# A Nanobody Against an Acidic Helix of a Bacterial Toxin

A glutamate projects from a helix of the target, the toxin component of a Campylobacterota toxin-antitoxin system, and all three CDR loops of the starting nanobody reach it. Further acidic residues lie nearby, flanked by nonpolar side chains and glycine-containing loops.

Target sequence: MEKRVAHYNLQSIKDFISGGKYFITRTARVDYVNLGFDDDEVIEIIMSLVHQDLYKSMTTYSDNKIWQDVYHKRVNNLELYIKLQMTSEAIVISFKERT

Starting nanobody: QWQLVESGGGLVQAGGSLRLSCTASGRPLLASSMGWYRQTAGNEREWVAFIRFDGTVDYADSVKGRFTISRDNAKNTVYLQMNSLKPEDTAVYYCARLRFIRGTGYEASYWGQGTPVTVSS

Modelled complex:
């Protein structure tokens, strides 16, 4: 399922990240390291997101009760695809270049 | 393997202008937030200006309207244009990389060597 509004409150995600209650998946980390970002830069980019950066929210293939919010962000000449989820912590599911 | 190198400091008359540069080497600035600080003898470094990777800026009240921070990511350089200089602007000026700290905001995580600025009355 997909929708064009955020499933999670963006400020709540940011509050979790600033409070240290977040996790970055191995896939997301591999992808942004290959793009040349370090962890501090990734946090900076996520903290810079605004609601207008939202592209869509979507459920996972394996569980239609789990929503993930997709943001698009341009940094220099890179168009980024950033997928976020929130449980008891914020989760960076994807952080990669858009195709 | 960051190196931050400040330049552009010197002696200037009150009312004059200087442009400071901070060039990074070792890796590109990309999405790093950067700041300028200054220090007078016997005091702690004080924050002067801040710039995010997206161009968002902020200034200390004491320099607002006189100083302008900017960046050129293609040159890996951050600038501080200082206009209408006063004797109280005399300090060593430092460029810093900023890191977001949980619950407190930004703090300097890496410093340059500093460039001295003297404003004569």

That glutamate is the target's Glu44. Numbering runs sequentially along each chain and follows no antibody convention. Nothing here is measured: structures and outcomes alike are computed predictions. Each variant is made from the running best, initially the starting nanobody, and compared with it.

## The CDR3 rim

For the Arg102→Gln variant, predicted affinity holds about steady. The binder's arginine lies against target Ser18 and Gly19, while glutamine reaches only Ser18. Binder Arg52 also loses its salt bridge to target Glu44. These losses appear to cost little, and the swap is not kept.

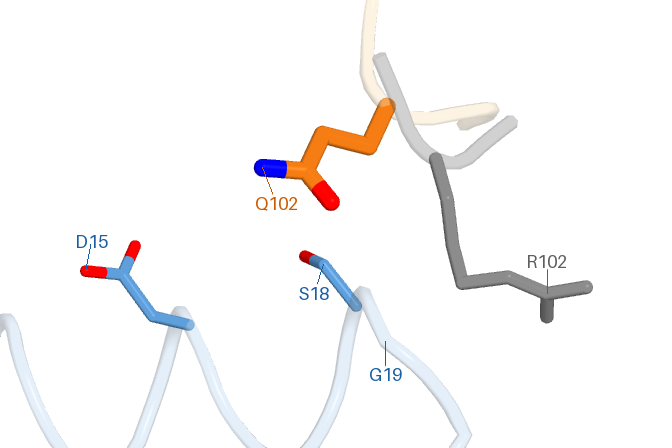
Arg102→Gln, with the old binder laid onto the new pose, shows the old side chain in gray, the new in orange, and target Asp15, Ser18 and Gly19 in blue. The close-ups each come from a single predicted structure, whose polar contacts are dashed; the text counts only contacts that most of the models share.

## The acidic patch and the helix face

Arg27→Phe, in CDR1, is predicted to make binding deteriorate. The arginine forms salt bridges with target Asp38 and Glu41 and a hydrogen bond to the backbone of Gly36. A phenyl ring can supply neither kind of bond, and the variant has no reliable placement on the target.

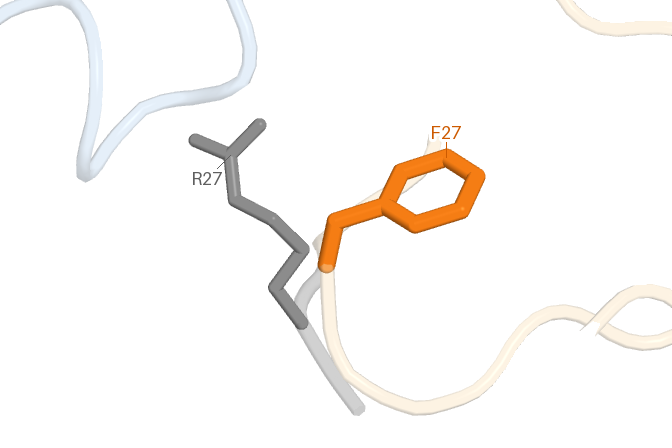
Arg27→Phe is shown with the old binder laid onto the new pose and no target residue near enough to draw.

Arg97→His, in CDR3, leaves the nanobody a weaker predicted binder. The arginine pairs with target Asp38. Histidine is shorter and mostly neutral, so it probably cannot sustain that pairing, although the new pose is too uncertain to tell.

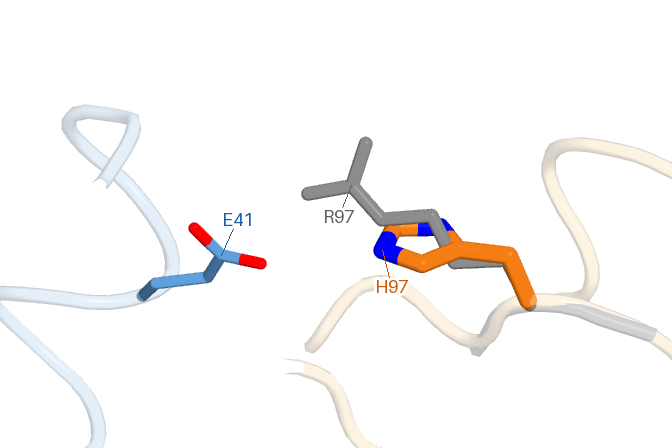
Arg97→His appears with target Glu41, the old binder overlaid on the new pose.

In silico, Phe53→Glu, Asp54→His and Tyr106→Asn together should lower affinity. Binder Phe53 covers target Glu44, Ile45, Ser48 and Val75, binder Tyr106 leans on Glu44 and hydrogen-bonds to it, and binder Asp54 has no stable partner. The variant yields no trustworthy pose. Losing aromatic surface and placing a carboxylate near an acidic helix are plausible costs, but no single swap can be blamed.

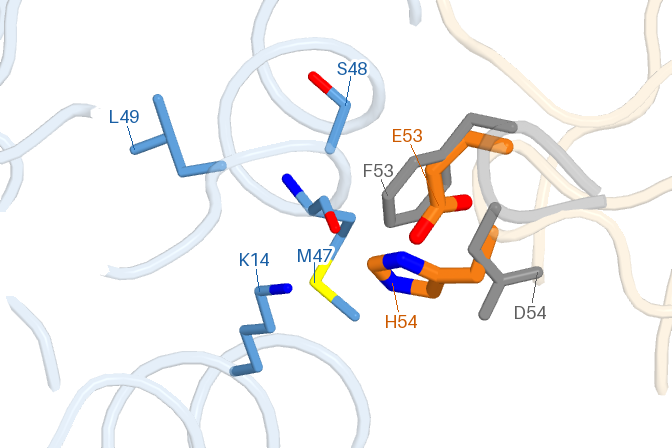
Phe53→Glu and Asp54→His appear with target Lys14, Met47, Ser48 and Leu49, the old binder overlaid on the new pose.

Arg27→Asp, compared with the running best, produces looser modelled binding. It puts a negative charge where the arginine pairs with target Asp38 and Glu41. Repulsion is a reasonable inference, though the complex cannot be placed with confidence.

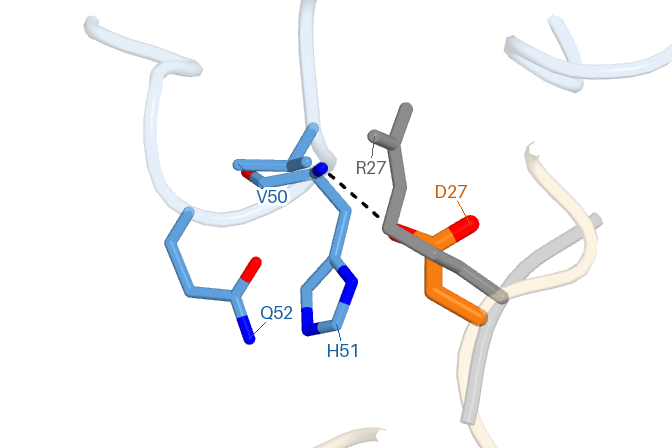
Arg27→Asp is drawn with target Val50, His51 and Gln52, the old binder superposed on the new pose.

For the Arg97→Asn variant, predicted affinity declines. Asparagine has neither the reach nor the charge of the arginine that meets target Asp38, and again no dependable pose emerges. The starting nanobody remains the running best.

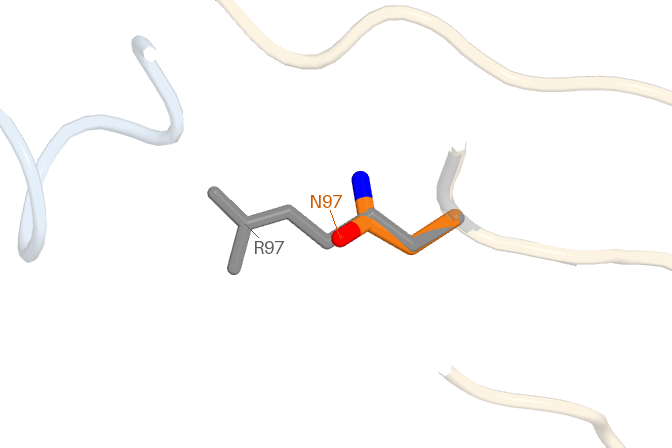
Arg97→Asn is shown with the old binder superposed on the new pose and no target residue within drawing range.

## Around the central glutamate

With Phe100→Met, in CDR3, the prediction is that binding improves. Phenylalanine rests on target Met47, whereas methionine touches Glu44 as well. A flexible chain may follow the helix surface better than a rigid ring. Binder Ala31 parts from target Phe37, and binder Arg102 from target Ser18, yet this variant becomes the running best.

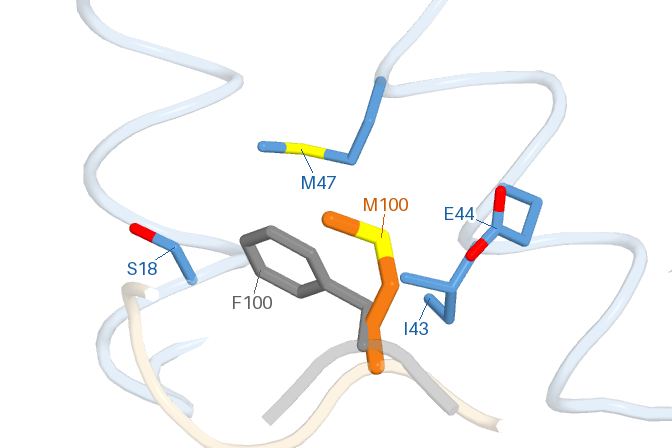
Phe100→Met is shown among target Ser18, Ile43, Glu44 and Met47.

Ser33→Val, in CDR1, leaves the nanobody a far stronger predicted binder. Serine hydrogen-bonds to target Glu44, while valine packs against it. A glutamate has a nonpolar stem beneath its charged tip, and covering that stem may be worth more than a hydrogen bond that water could also provide.

The surroundings adjust too. Binder Arg52 gains a hydrogen bond to the Glu44 backbone, binder Met100 exchanges target Glu44 for Ser18, and binder Arg102 settles against target Gly19. Binder Arg27 loses its salt bridge to target Asp38. Val33 is carried forward with Met100.

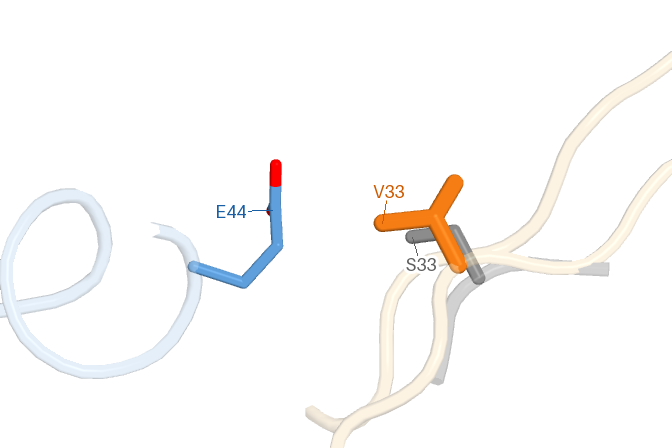
Ser33→Val is shown beside target Glu44.

## CDR2 and the edges of the site

The combined effect of Arg52→Lys, Met100→Leu and Arg102→Gly is predicted engagement comparable to the running best. Lysine only grazes target Glu44, where arginine makes a salt bridge and a backbone hydrogen bond. Of methionine's target partners Ile17, Ser18, Ile43 and Met47, leucine retains Ser18. Glycine gives up arginine's hold on target Gly19 and Gly20 and just brushes Ser18. The thinner contacts do not explain the level result, and the swaps are not kept.

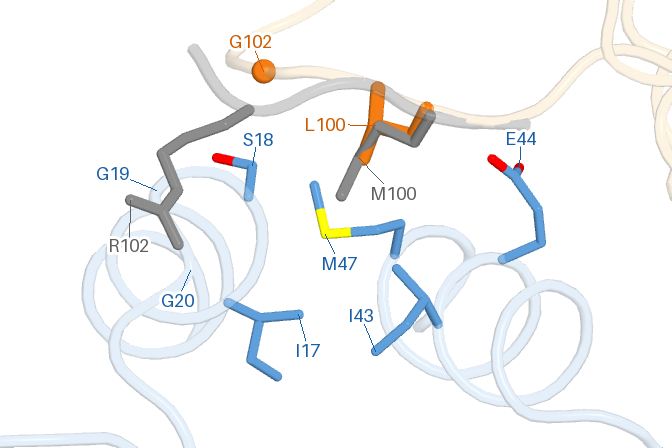
Met100→Leu and Arg102→Gly appear with target Ile17 through Gly20, Ile43, Glu44 and Met47.

In silico, Arg52→Tyr, Ile101→Val and Arg102→Leu should sharply lower affinity. Tyrosine scarcely meets target Glu44, forfeiting arginine's bonds, and valine loses a faint contact with target Ser18. Leucine still lies on target Gly19 and Gly20, without the hydrogen bond to Gly19. Binder Gly103 loses its backbone bond to Ser18, though binder Arg27 regains target Asp38. Since the lysine-containing variant holds level, losing the charge at position 52 may matter, but the swaps are not separated. None is retained.

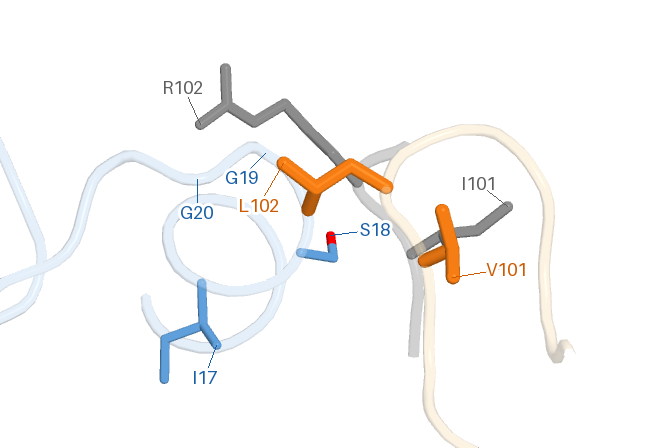
Arg102→Leu and Ile101→Val appear with target Ile17, Ser18, Gly19 and Gly20.

Ser32→Thr, Val57→Ala and Thr104→Gly, compared with the running best, produce tighter predicted binding. Binder position 32 trades hydrogen bonding to target Glu41 for packing against it. Position 57 has no lasting target contact in either form, and the new Gly104 comes lightly against target Ser18. Binder Arg52 loses its hydrogen bond to the Glu44 backbone. The threonine echoes the change at position 33, and glycine might ease the CDR3 turn, but credit belongs to the group. All three enter the running best.

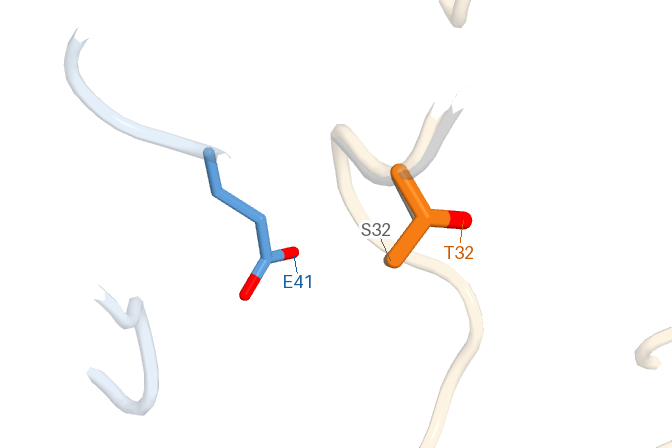
Ser32→Thr is shown beside target Glu41.

## CDR1 and CDR3 at the start of the helix

For the variant combining Arg97→Lys, Arg99→Asn and Tyr106→Ile, predicted affinity declines steeply. Lysine keeps the salt bridge to target Asp38 and also reaches Asp40, while asparagine adds a hydrogen bond to the existing contact with Asp40. Isoleucine, however, loses tyrosine's grip on target Glu44, and binder Met100 lifts away from target Ile17, Ser18 and Met47. The added polar bonds apparently cannot offset the lost packing and positive charge.

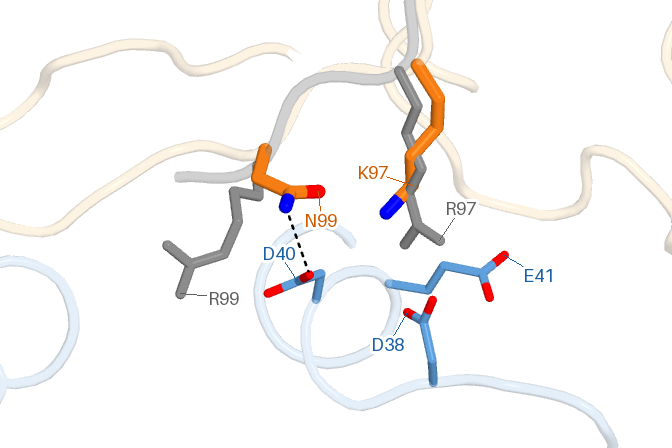
Arg97→Lys and Arg99→Asn appear with target Asp38, Asp40 and Glu41.

With Arg27→Tyr, binding is expected to deteriorate. Tyrosine preserves the hydrogen bond to the target's Gly36 backbone, and replaces the salt bridge to Glu41 with a hydrogen bond and packing. Taken with the phenylalanine and aspartate variants, this suggests that the positive charge itself is valuable here.

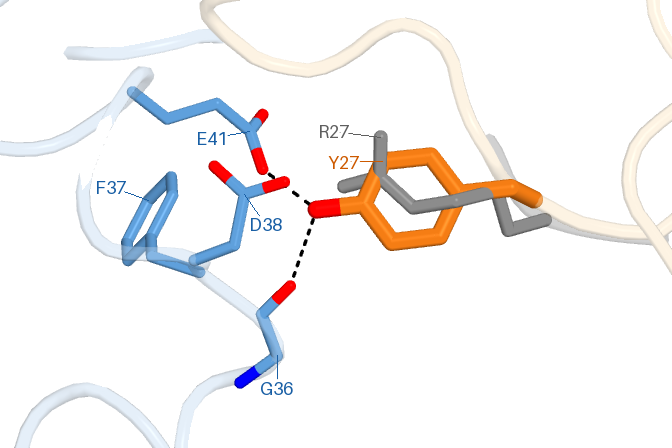
Arg27→Tyr is drawn with target Gly36, Phe37, Asp38 and Glu41.

Leu29→Ile, Arg52→Leu and Arg97→Tyr leave the nanobody a far weaker predicted binder. The original leucine only skims target Glu41, but binder Arg52 and Arg97 form salt bridges to target Glu44 and Asp38, respectively. Removing those charges is the likeliest cause, though the resulting pose is too doubtful to interpret.

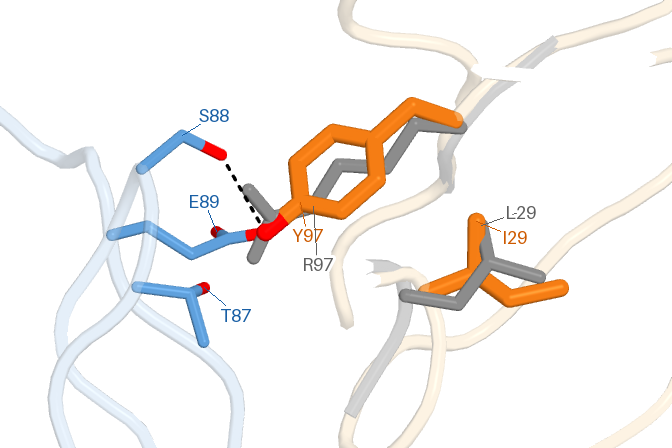
Arg97→Tyr and Leu29→Ile appear with target Thr87, Ser88 and Glu89, the old binder overlaid on the new pose.

The effect of Ala31→Val on modelled target engagement is a large reduction. Either residue packs against target Glu41 and Ile45 and bonds to Glu41 through its own backbone. The differences lie elsewhere: binder Leu30, Asn73 and Arg102 lose contacts with target Phe37, Asn76 and Gly19, respectively, while binder Arg97 gains a salt bridge to target Asp40. The extra bulk probably shifts the whole nanobody at a spot where alanine already fits closely.

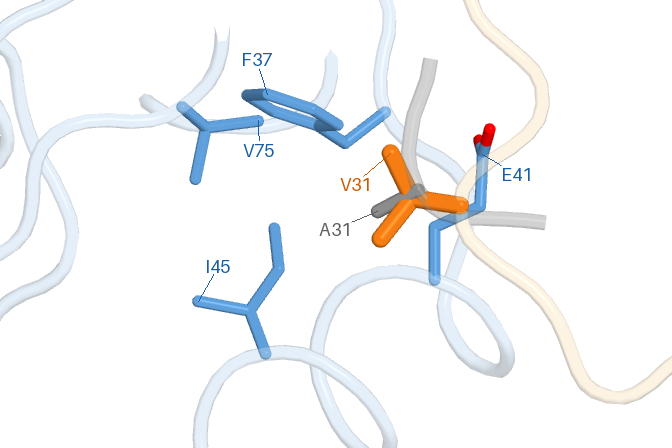
Ala31→Val is shown among target Phe37, Glu41, Ile45 and Val75.

In silico, Arg97→Asn, now made in the current running best, should greatly lower affinity. Asparagine makes no steady contact with the target, so this position's salt bridge to Asp38 disappears. Binder Arg27 picks up Asp38, seemingly without compensating, and binder Met100 loses target Ile17. The result agrees with the earlier single swaps in pointing to a need for length and charge.

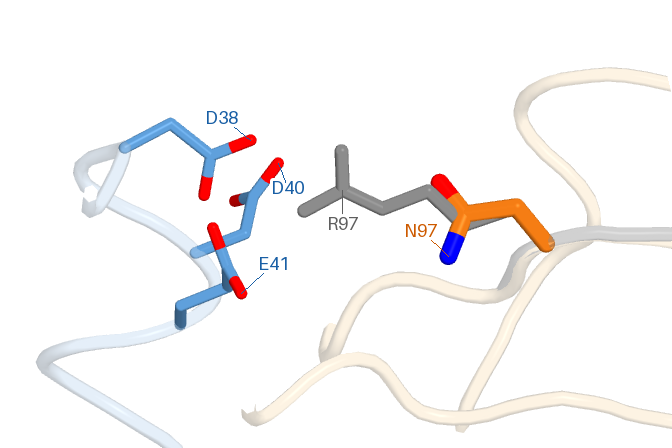
Arg97→Asn is drawn with target Asp38, Asp40 and Glu41.

Ala108→Val, compared with the running best, produces roughly equivalent predicted binding. Neither side chain engages the target consistently, and the loss of binder Met100's contact with target Ile17 appears tolerable. The running best is unchanged.

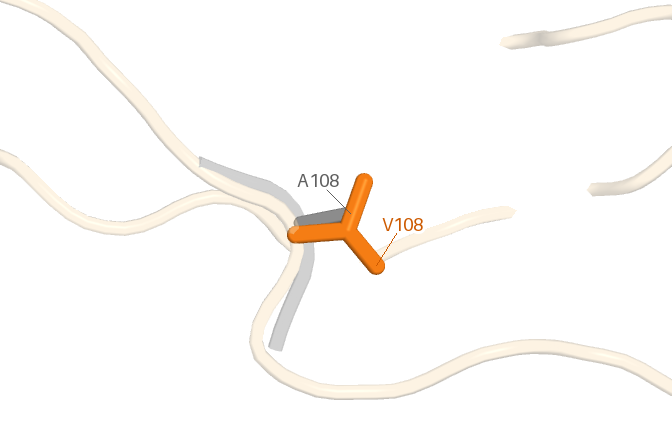
Ala108→Val is shown with no target residue close enough to draw.

## The interface as a whole

The best design overall carries Ser32→Thr, Ser33→Val, Val57→Ala, Phe100→Met and Thr104→Gly, and is predicted to bind far better than the starting nanobody.

Final sequence: QWQLVESGGGLVQAGGSLRLSCTASGRPLLATVMGWYRQTAGNEREWVAFIRFDGTADYADSVKGRFTISRDNAKNTVYLQMNSLKPEDTAVYYCARLRMIRGGGYEASYWGQGTPVTVSS

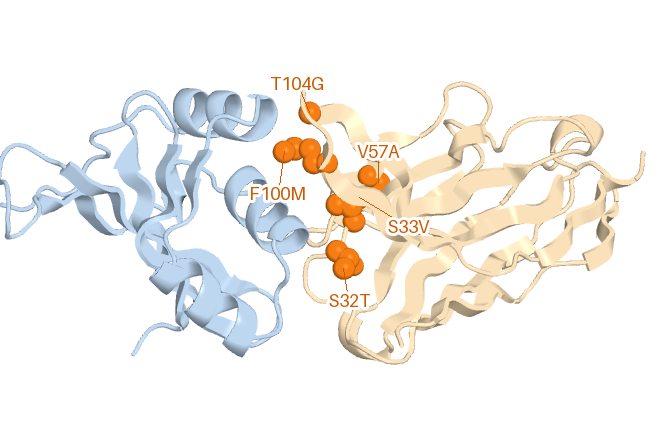
The final complex shows the target in pale blue and the binder in pale orange, with side chains that differ from the start as orange spheres.

The predictions favor long, positive side chains facing the target's carboxylates: binder Arg27 at Glu41, Arg97 at Asp38 and, less certainly, Arg52 at Glu44. They also favor compact packing against the glutamates, clearly with Val33 on target Glu44 and possibly with Thr32 on target Glu41. Binder position 31 suits a small alanine, and position 100 a flexible methionine lying among target Ile17, Ser18, Ile43 and Met47.

Aromatic side chains complete the interface, with binder Phe53 over target Ile45 and Val75 and binder Tyr106 on target Glu44, although their support comes only from combined swaps. Binder positions 102 and 108 allow some variation. The changes to avoid, on these predictions, are neutralizing or reversing the charges that face the acidic patch, stripping the aromatic contacts, and adding bulk at position 31.